Biochemist: A tryptophan sits among charged and greasy side chains on a helical face of our target, a Sel1 repeat-containing protein from Xanthomonadales.

The target sequence is MRIFAIVWGCALAVAARAAEPPVAAQAVVADTDRMHARDYDRRTRLARTHPNELWRLYGGDAAAKGQWRDALRHFRRAARHADKYSQHRISLMYWHGVGVGRDRALAYAWADLAAERLYPGFVVLREKMWLELGRDERERALREGGALYAEFGDAAAKPRLQRAILKARSRTTGSRTGYTDGRLQVSGPTGAAPGGPGDFDLSAIYADWRLDARAYWAVEDAIWKHGNVEVGPATAVDDPAD

The starting minibinder, 73 residues long, is SKGRKNAEEILEFFKKLRKFRQKDPDEADKISQIEKDQGVLNDSSLSGLEQLENFKFTPAERKEFDRLAKKLD

Structural biologist: Every structure and every shift in binding here is computed, and none is confirmed by measurement.

Biochemist: Take P25->I, in binder helix 2, where proline rests against target L142. Does binding drop?

Structural biologist: Yes, predicted binding drops sharply. No reliable pose emerges, so contacts cannot explain it. Proline may help shape the start of that helix.

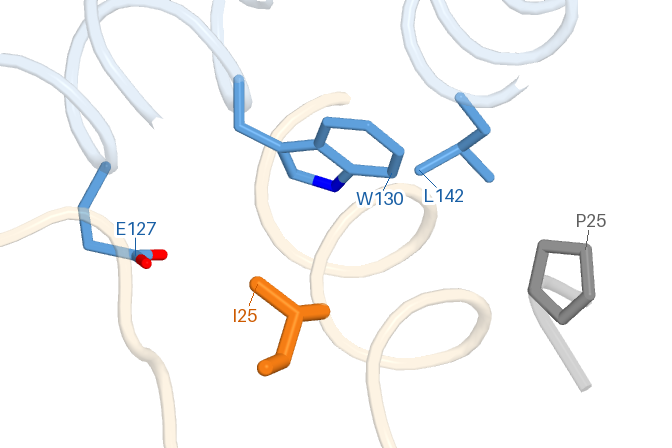
P25->I overlaid on the parent pose near target E127, W130 and L142, with the old side chain gray, the new orange and target residues blue. Only one of the repeated predictions is pictured each time, with dashes for its possible hydrogen bonds; the text follows the consensus of the predictions, so the two can differ.

Biochemist: Does D26->E/S44->D improve, impair or maintain binding?

Structural biologist: Binder D26 pairs with target R135, while loop residue S44 has no regular partner. The mutant likely maintains binding. E26 only grazes R135, but D44 forms a salt bridge with target K128, perhaps compensating.

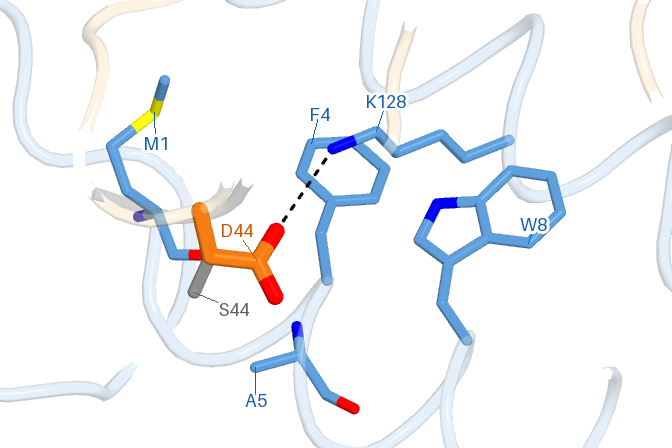
S44->D, with the parent overlaid on the new pose, near target F4, W8 and K128.

Biochemist: How would you categorise Q22->F/S32->L? Binder Q22 brushes target L142, and S32 hydrogen-bonds to that target tryptophan, W130.

Structural biologist: Affinity-neutral, by prediction. The binder shifts, with F22 against L142 and L32 against target W130 and L131. Added nonpolar contact may offset the lost hydrogen bond.

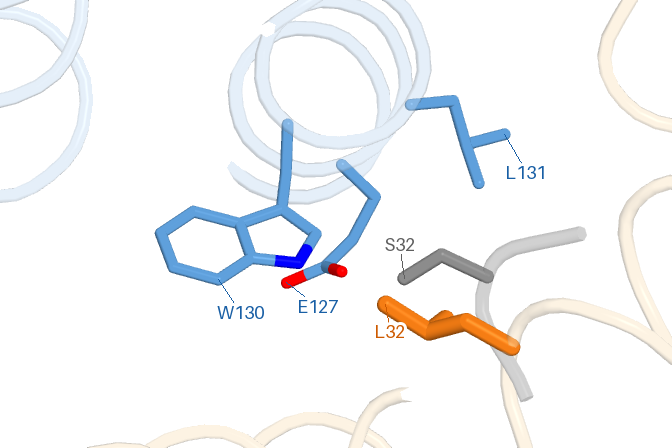
S32->L beside target E127, W130 and L131.

Biochemist: Say we introduce L41->E. This loop leucine lies against target K128 and makes a backbone hydrogen bond with it. Gain, loss or no real change?

Structural biologist: A predicted loss. The pose moves, E41 merely skims target A27 and H96, and binder E35 leaves target L131. A charge probably substitutes poorly for leucine's nonpolar surface.

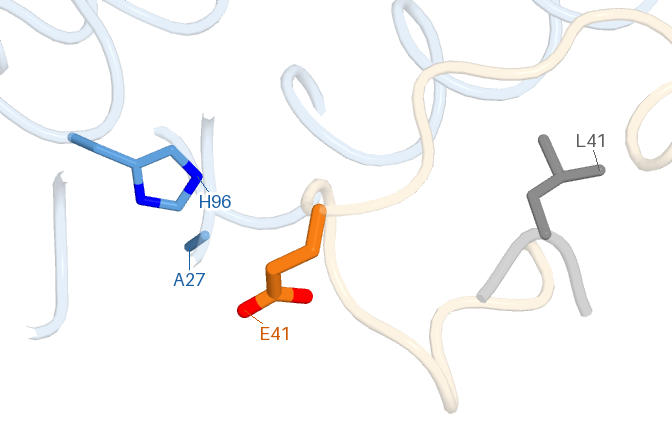
L41->E, with the parent overlaid on the new pose, near target A27 and H96.

Biochemist: Judge G48->P, in helix 3, where glycine scarcely reaches target P120, G121 and V124. Does binding drop?

Structural biologist: No, predicted binding climbs. P48 nestles against G121 and V124, although binder L41 stops leaning on target K128. The ring plausibly fills a shallow spot and steadies the helix's start. This becomes the parent sequence.

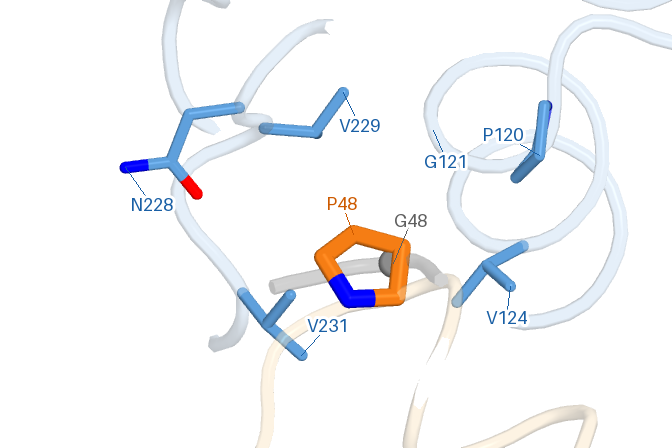
G48->P beside target P120, G121 and V124.

Biochemist: What is your estimate for R18->D/E35->R?

Structural biologist: R18, in binder helix 1, salt-bridges target D112, hydrogen-bonds to Y149 and lies against the like-charged R126. Binder E35 meets target E127 and L131. The pair likely impairs binding. D18 pairs with R126 but faces D112's negative charge, and R35 hardly reaches L131. Losing the D112 bridge may matter, though neither edit is isolated.

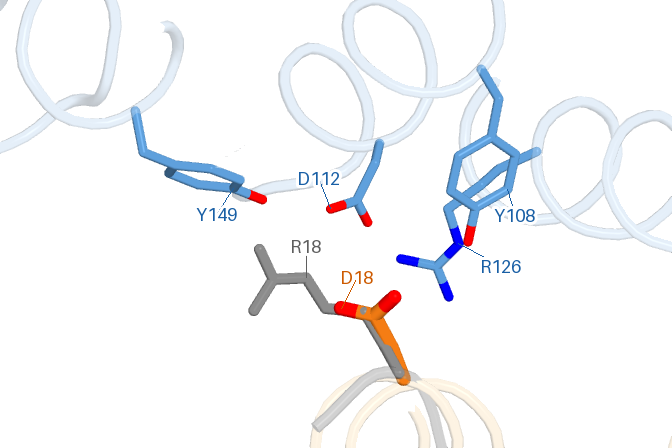
R18->D among target Y108, D112, R126 and Y149.

Biochemist: Which category fits F14->H/N42->W? Binder F14 covers target V123 and E127, with a backbone hydrogen bond to R126. Loop residue N42 grazes target K128.

Structural biologist: Affinity-reducing, in the model. H14 still meets V123 and E127, and W42 reaches target K128 and L131, but the pose shifts, loosening binder R18 from R126 and E35 from L131. Either histidine's polarity or tryptophan's bulk could be responsible.

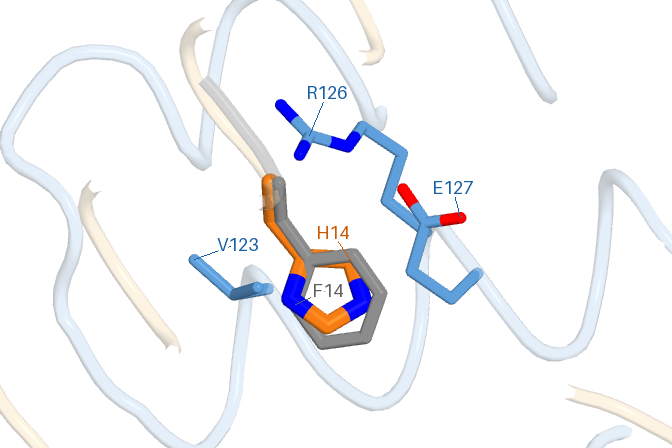
F14->H, with the parent overlaid on the new pose, near target V123, R126 and E127.

Biochemist: Suppose we make L11->K/R21->K. Gain, loss or neither?

Structural biologist: Binder L11 covers target P120 and V123. Binder R21 hydrogen-bonds to target Y108, pairs with E127 and leans on W130. The prediction is a large loss. K11 moves to target L118, while K21 keeps E127 and W130 but loses Y108. Lysine probably suits the greasy patch poorly and cannot reproduce arginine's spread of hydrogen bonds.

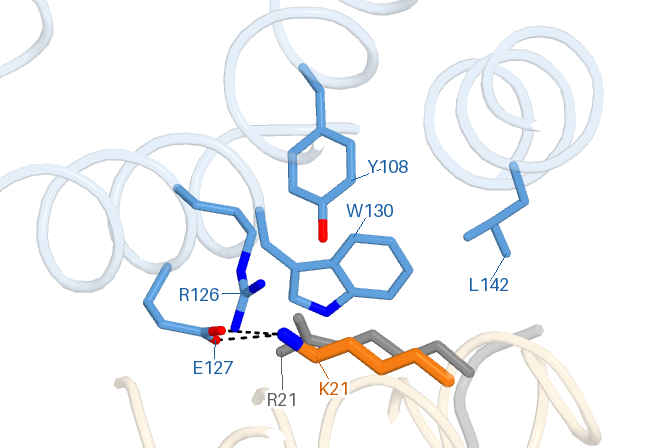
R21->K among target Y108, E127 and W130.

Biochemist: Does binding fall with E35->F/Q51->A? Binder E35 sits against target L131 and the like-charged E127, and Q51 skims target V124.

Structural biologist: No, it is predicted to hold steady. Neither new side chain keeps a partner. Binder D29 gains a hydrogen bond to target W130, while binder L52 leaves target P120 and V124, so the changes may cancel.

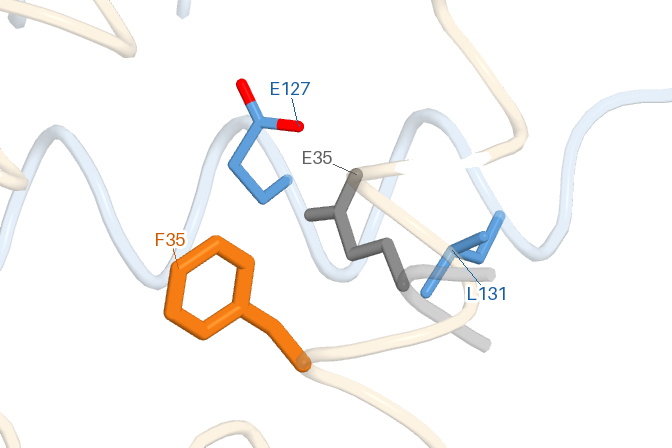
E35->F beside target E127 and L131.

Biochemist: Would S47->N help or hurt? This loop serine only brushes target N228.

Structural biologist: It likely impairs binding. N47 finds no lasting partner, while binder K36 and L41 actually gain contacts, so the interface doesn't explain the decline.

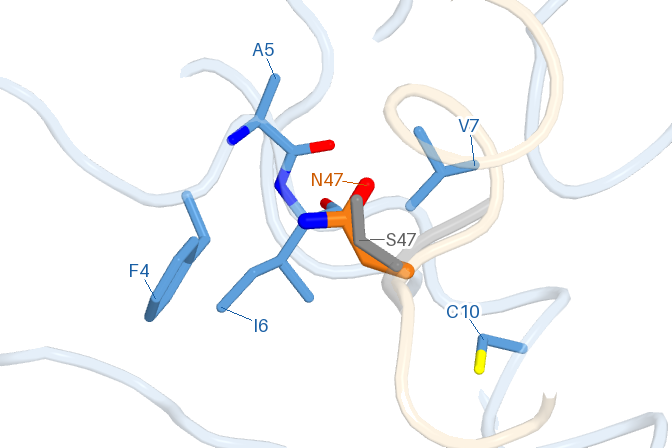
S47->N, with the parent overlaid on the new pose, near target F4, I6 and V7.

Biochemist: Categorise F14->L/K36->D. Binder F14 lies over target V123 and E127, and K36, in helix 2, rests on target L131.

Structural biologist: Strongly affinity-reducing, as computed, with no dependable pose to inspect. Removing the aromatic ring, or swapping a long lysine for a short acid, could each cost packing.

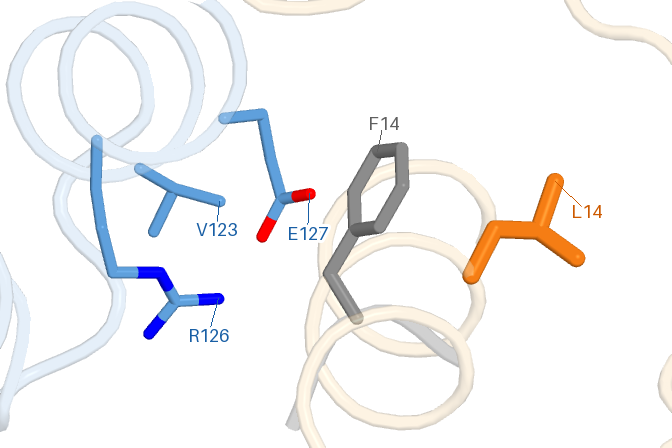
F14->L overlaid on the parent pose near target V123, R126 and E127.

Biochemist: Say we put L17->V into helix 1, where leucine just grazes target E127. Any gain or loss?

Structural biologist: No real change is predicted. V17 makes no persistent contact, and binder R18 eases off target R126. Position 17 seems peripheral.

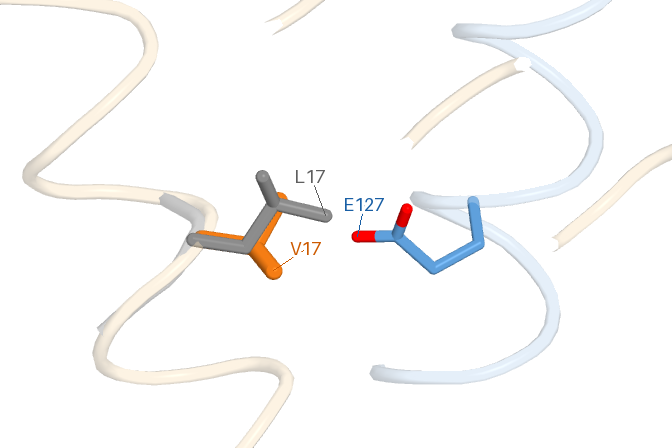
L17->V near target E127.

Biochemist: Does binding drop with R18->H/P48->L? Binder R18 engages target D112, R126 and Y149, while P48 sits on target G121 and V124.

Structural biologist: Yes, steeply, by prediction, and no trustworthy pose remains. Histidine lacks arginine's reach and dependable charge, and leucine lacks proline's rigidity. Either could matter.

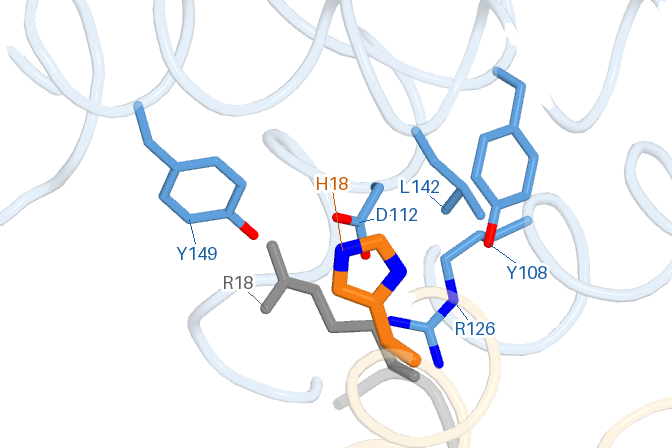
R18->H among target D112, R126 and Y149.

Biochemist: Estimate Q22->F/E35->L. Binder Q22 lightly touches target L142, and E35 still adjoins target E127 and L131.

Structural biologist: It likely improves binding, and becomes the parent sequence. F22 settles on L142, L35 skims L131, and binder K36 hydrogen-bonds to L131's backbone. Binder F14 and R18 lose their hydrogen bonds to target R126 and Y149, respectively. Extra packing and less charge repulsion may combine, but neither edit earns sole credit: earlier pairs that add F22 or remove E35 show no gain.

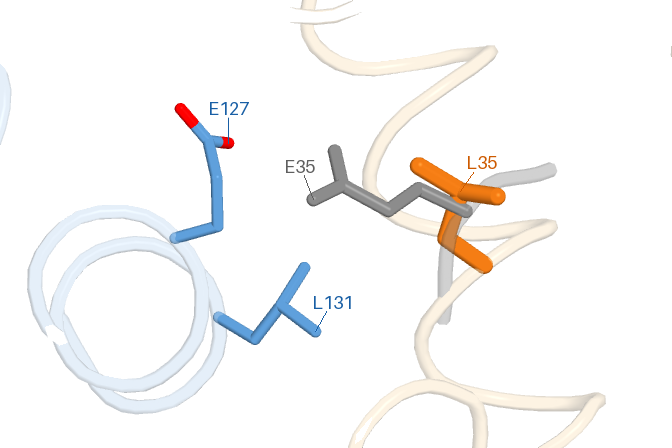
E35->L beside target E127 and L131.

Biochemist: Suppose we introduce F14->L/P48->D, where phenylalanine meets target V123 and E127, and proline meets G121 and V124. Gain, loss or neither?

Structural biologist: A large predicted loss. L14 keeps both neighbours, and D48 holds V124 and salt-bridges target K128 but leaves G121. Binder R4 also loses its hydrogen bond to target H226. The new bridge apparently cannot make up for replacing the two rings.

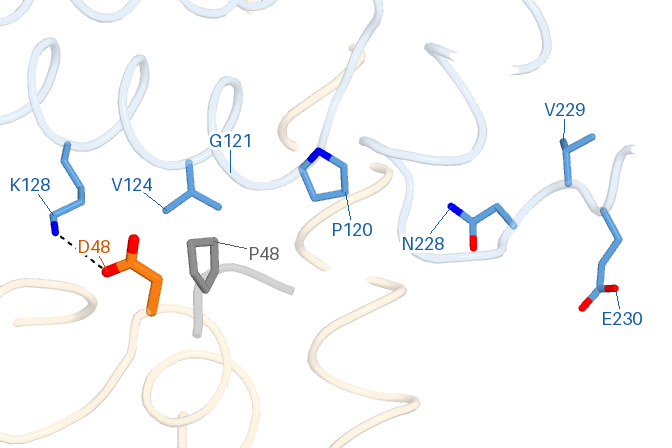
P48->D among target G121, V124 and K128.

Biochemist: How do you classify R4->E/P48->I? R4, early in binder helix 1, rests on and hydrogen-bonds to target H226. P48 covers target G121 and V124.

Structural biologist: Strongly affinity-reducing, in the prediction. E4 loses H226, the pose shifts, and binder K36 loses its bond to target L131. I48 retains proline's neighbours, so the cause may be lost rigidity, the charge reversal or both.

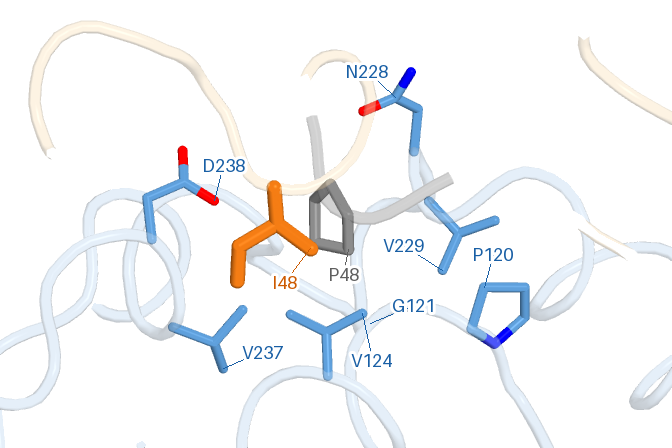
P48->I beside target P120, G121 and V124.

Biochemist: Which design comes out best overall?

Structural biologist: The one carrying Q22->F/E35->L/G48->P, predicted to bind better than the start, with a confidently modelled interface.

Its sequence is SKGRKNAEEILEFFKKLRKFRFKDPDEADKISQILKDQGVLNDSSLSPLEQLENFKFTPAERKEFDRLAKKLD

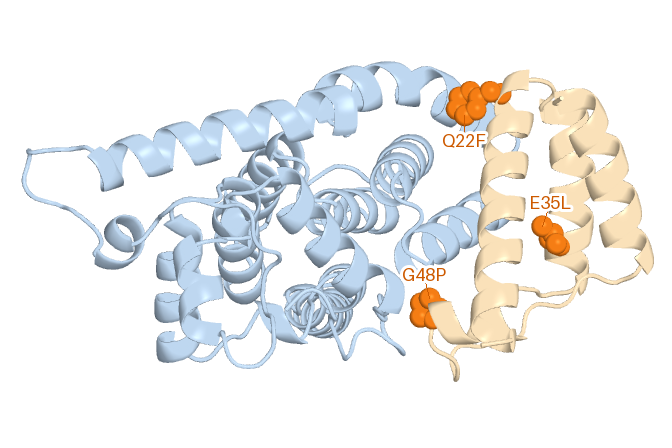
The final complex, with the target pale blue, the binder pale orange and the side chains of Q22->F/E35->L/G48->P as orange spheres.

Biochemist: So what does this target want from a binder?

Structural biologist: The predictions favor nonpolar cover for target P120, G121, V123 and V124, supplied by binder L11, F14, L41, P48, L49 and L52. They favor binder arginines at 18 for target D112, at 21 for Y108, E127 and W130, and at 4 for H226. Binder F22 against target L142 does well together with leucine at 35, while K36 holds target L131.

Single edits support proline at 48 and argue against isoleucine at 25, glutamate at 41 and asparagine at 47. Paired edits suggest, less certainly, avoiding charges on the nonpolar patch, loss of the phenyl ring at 14, and replacement of those arginines.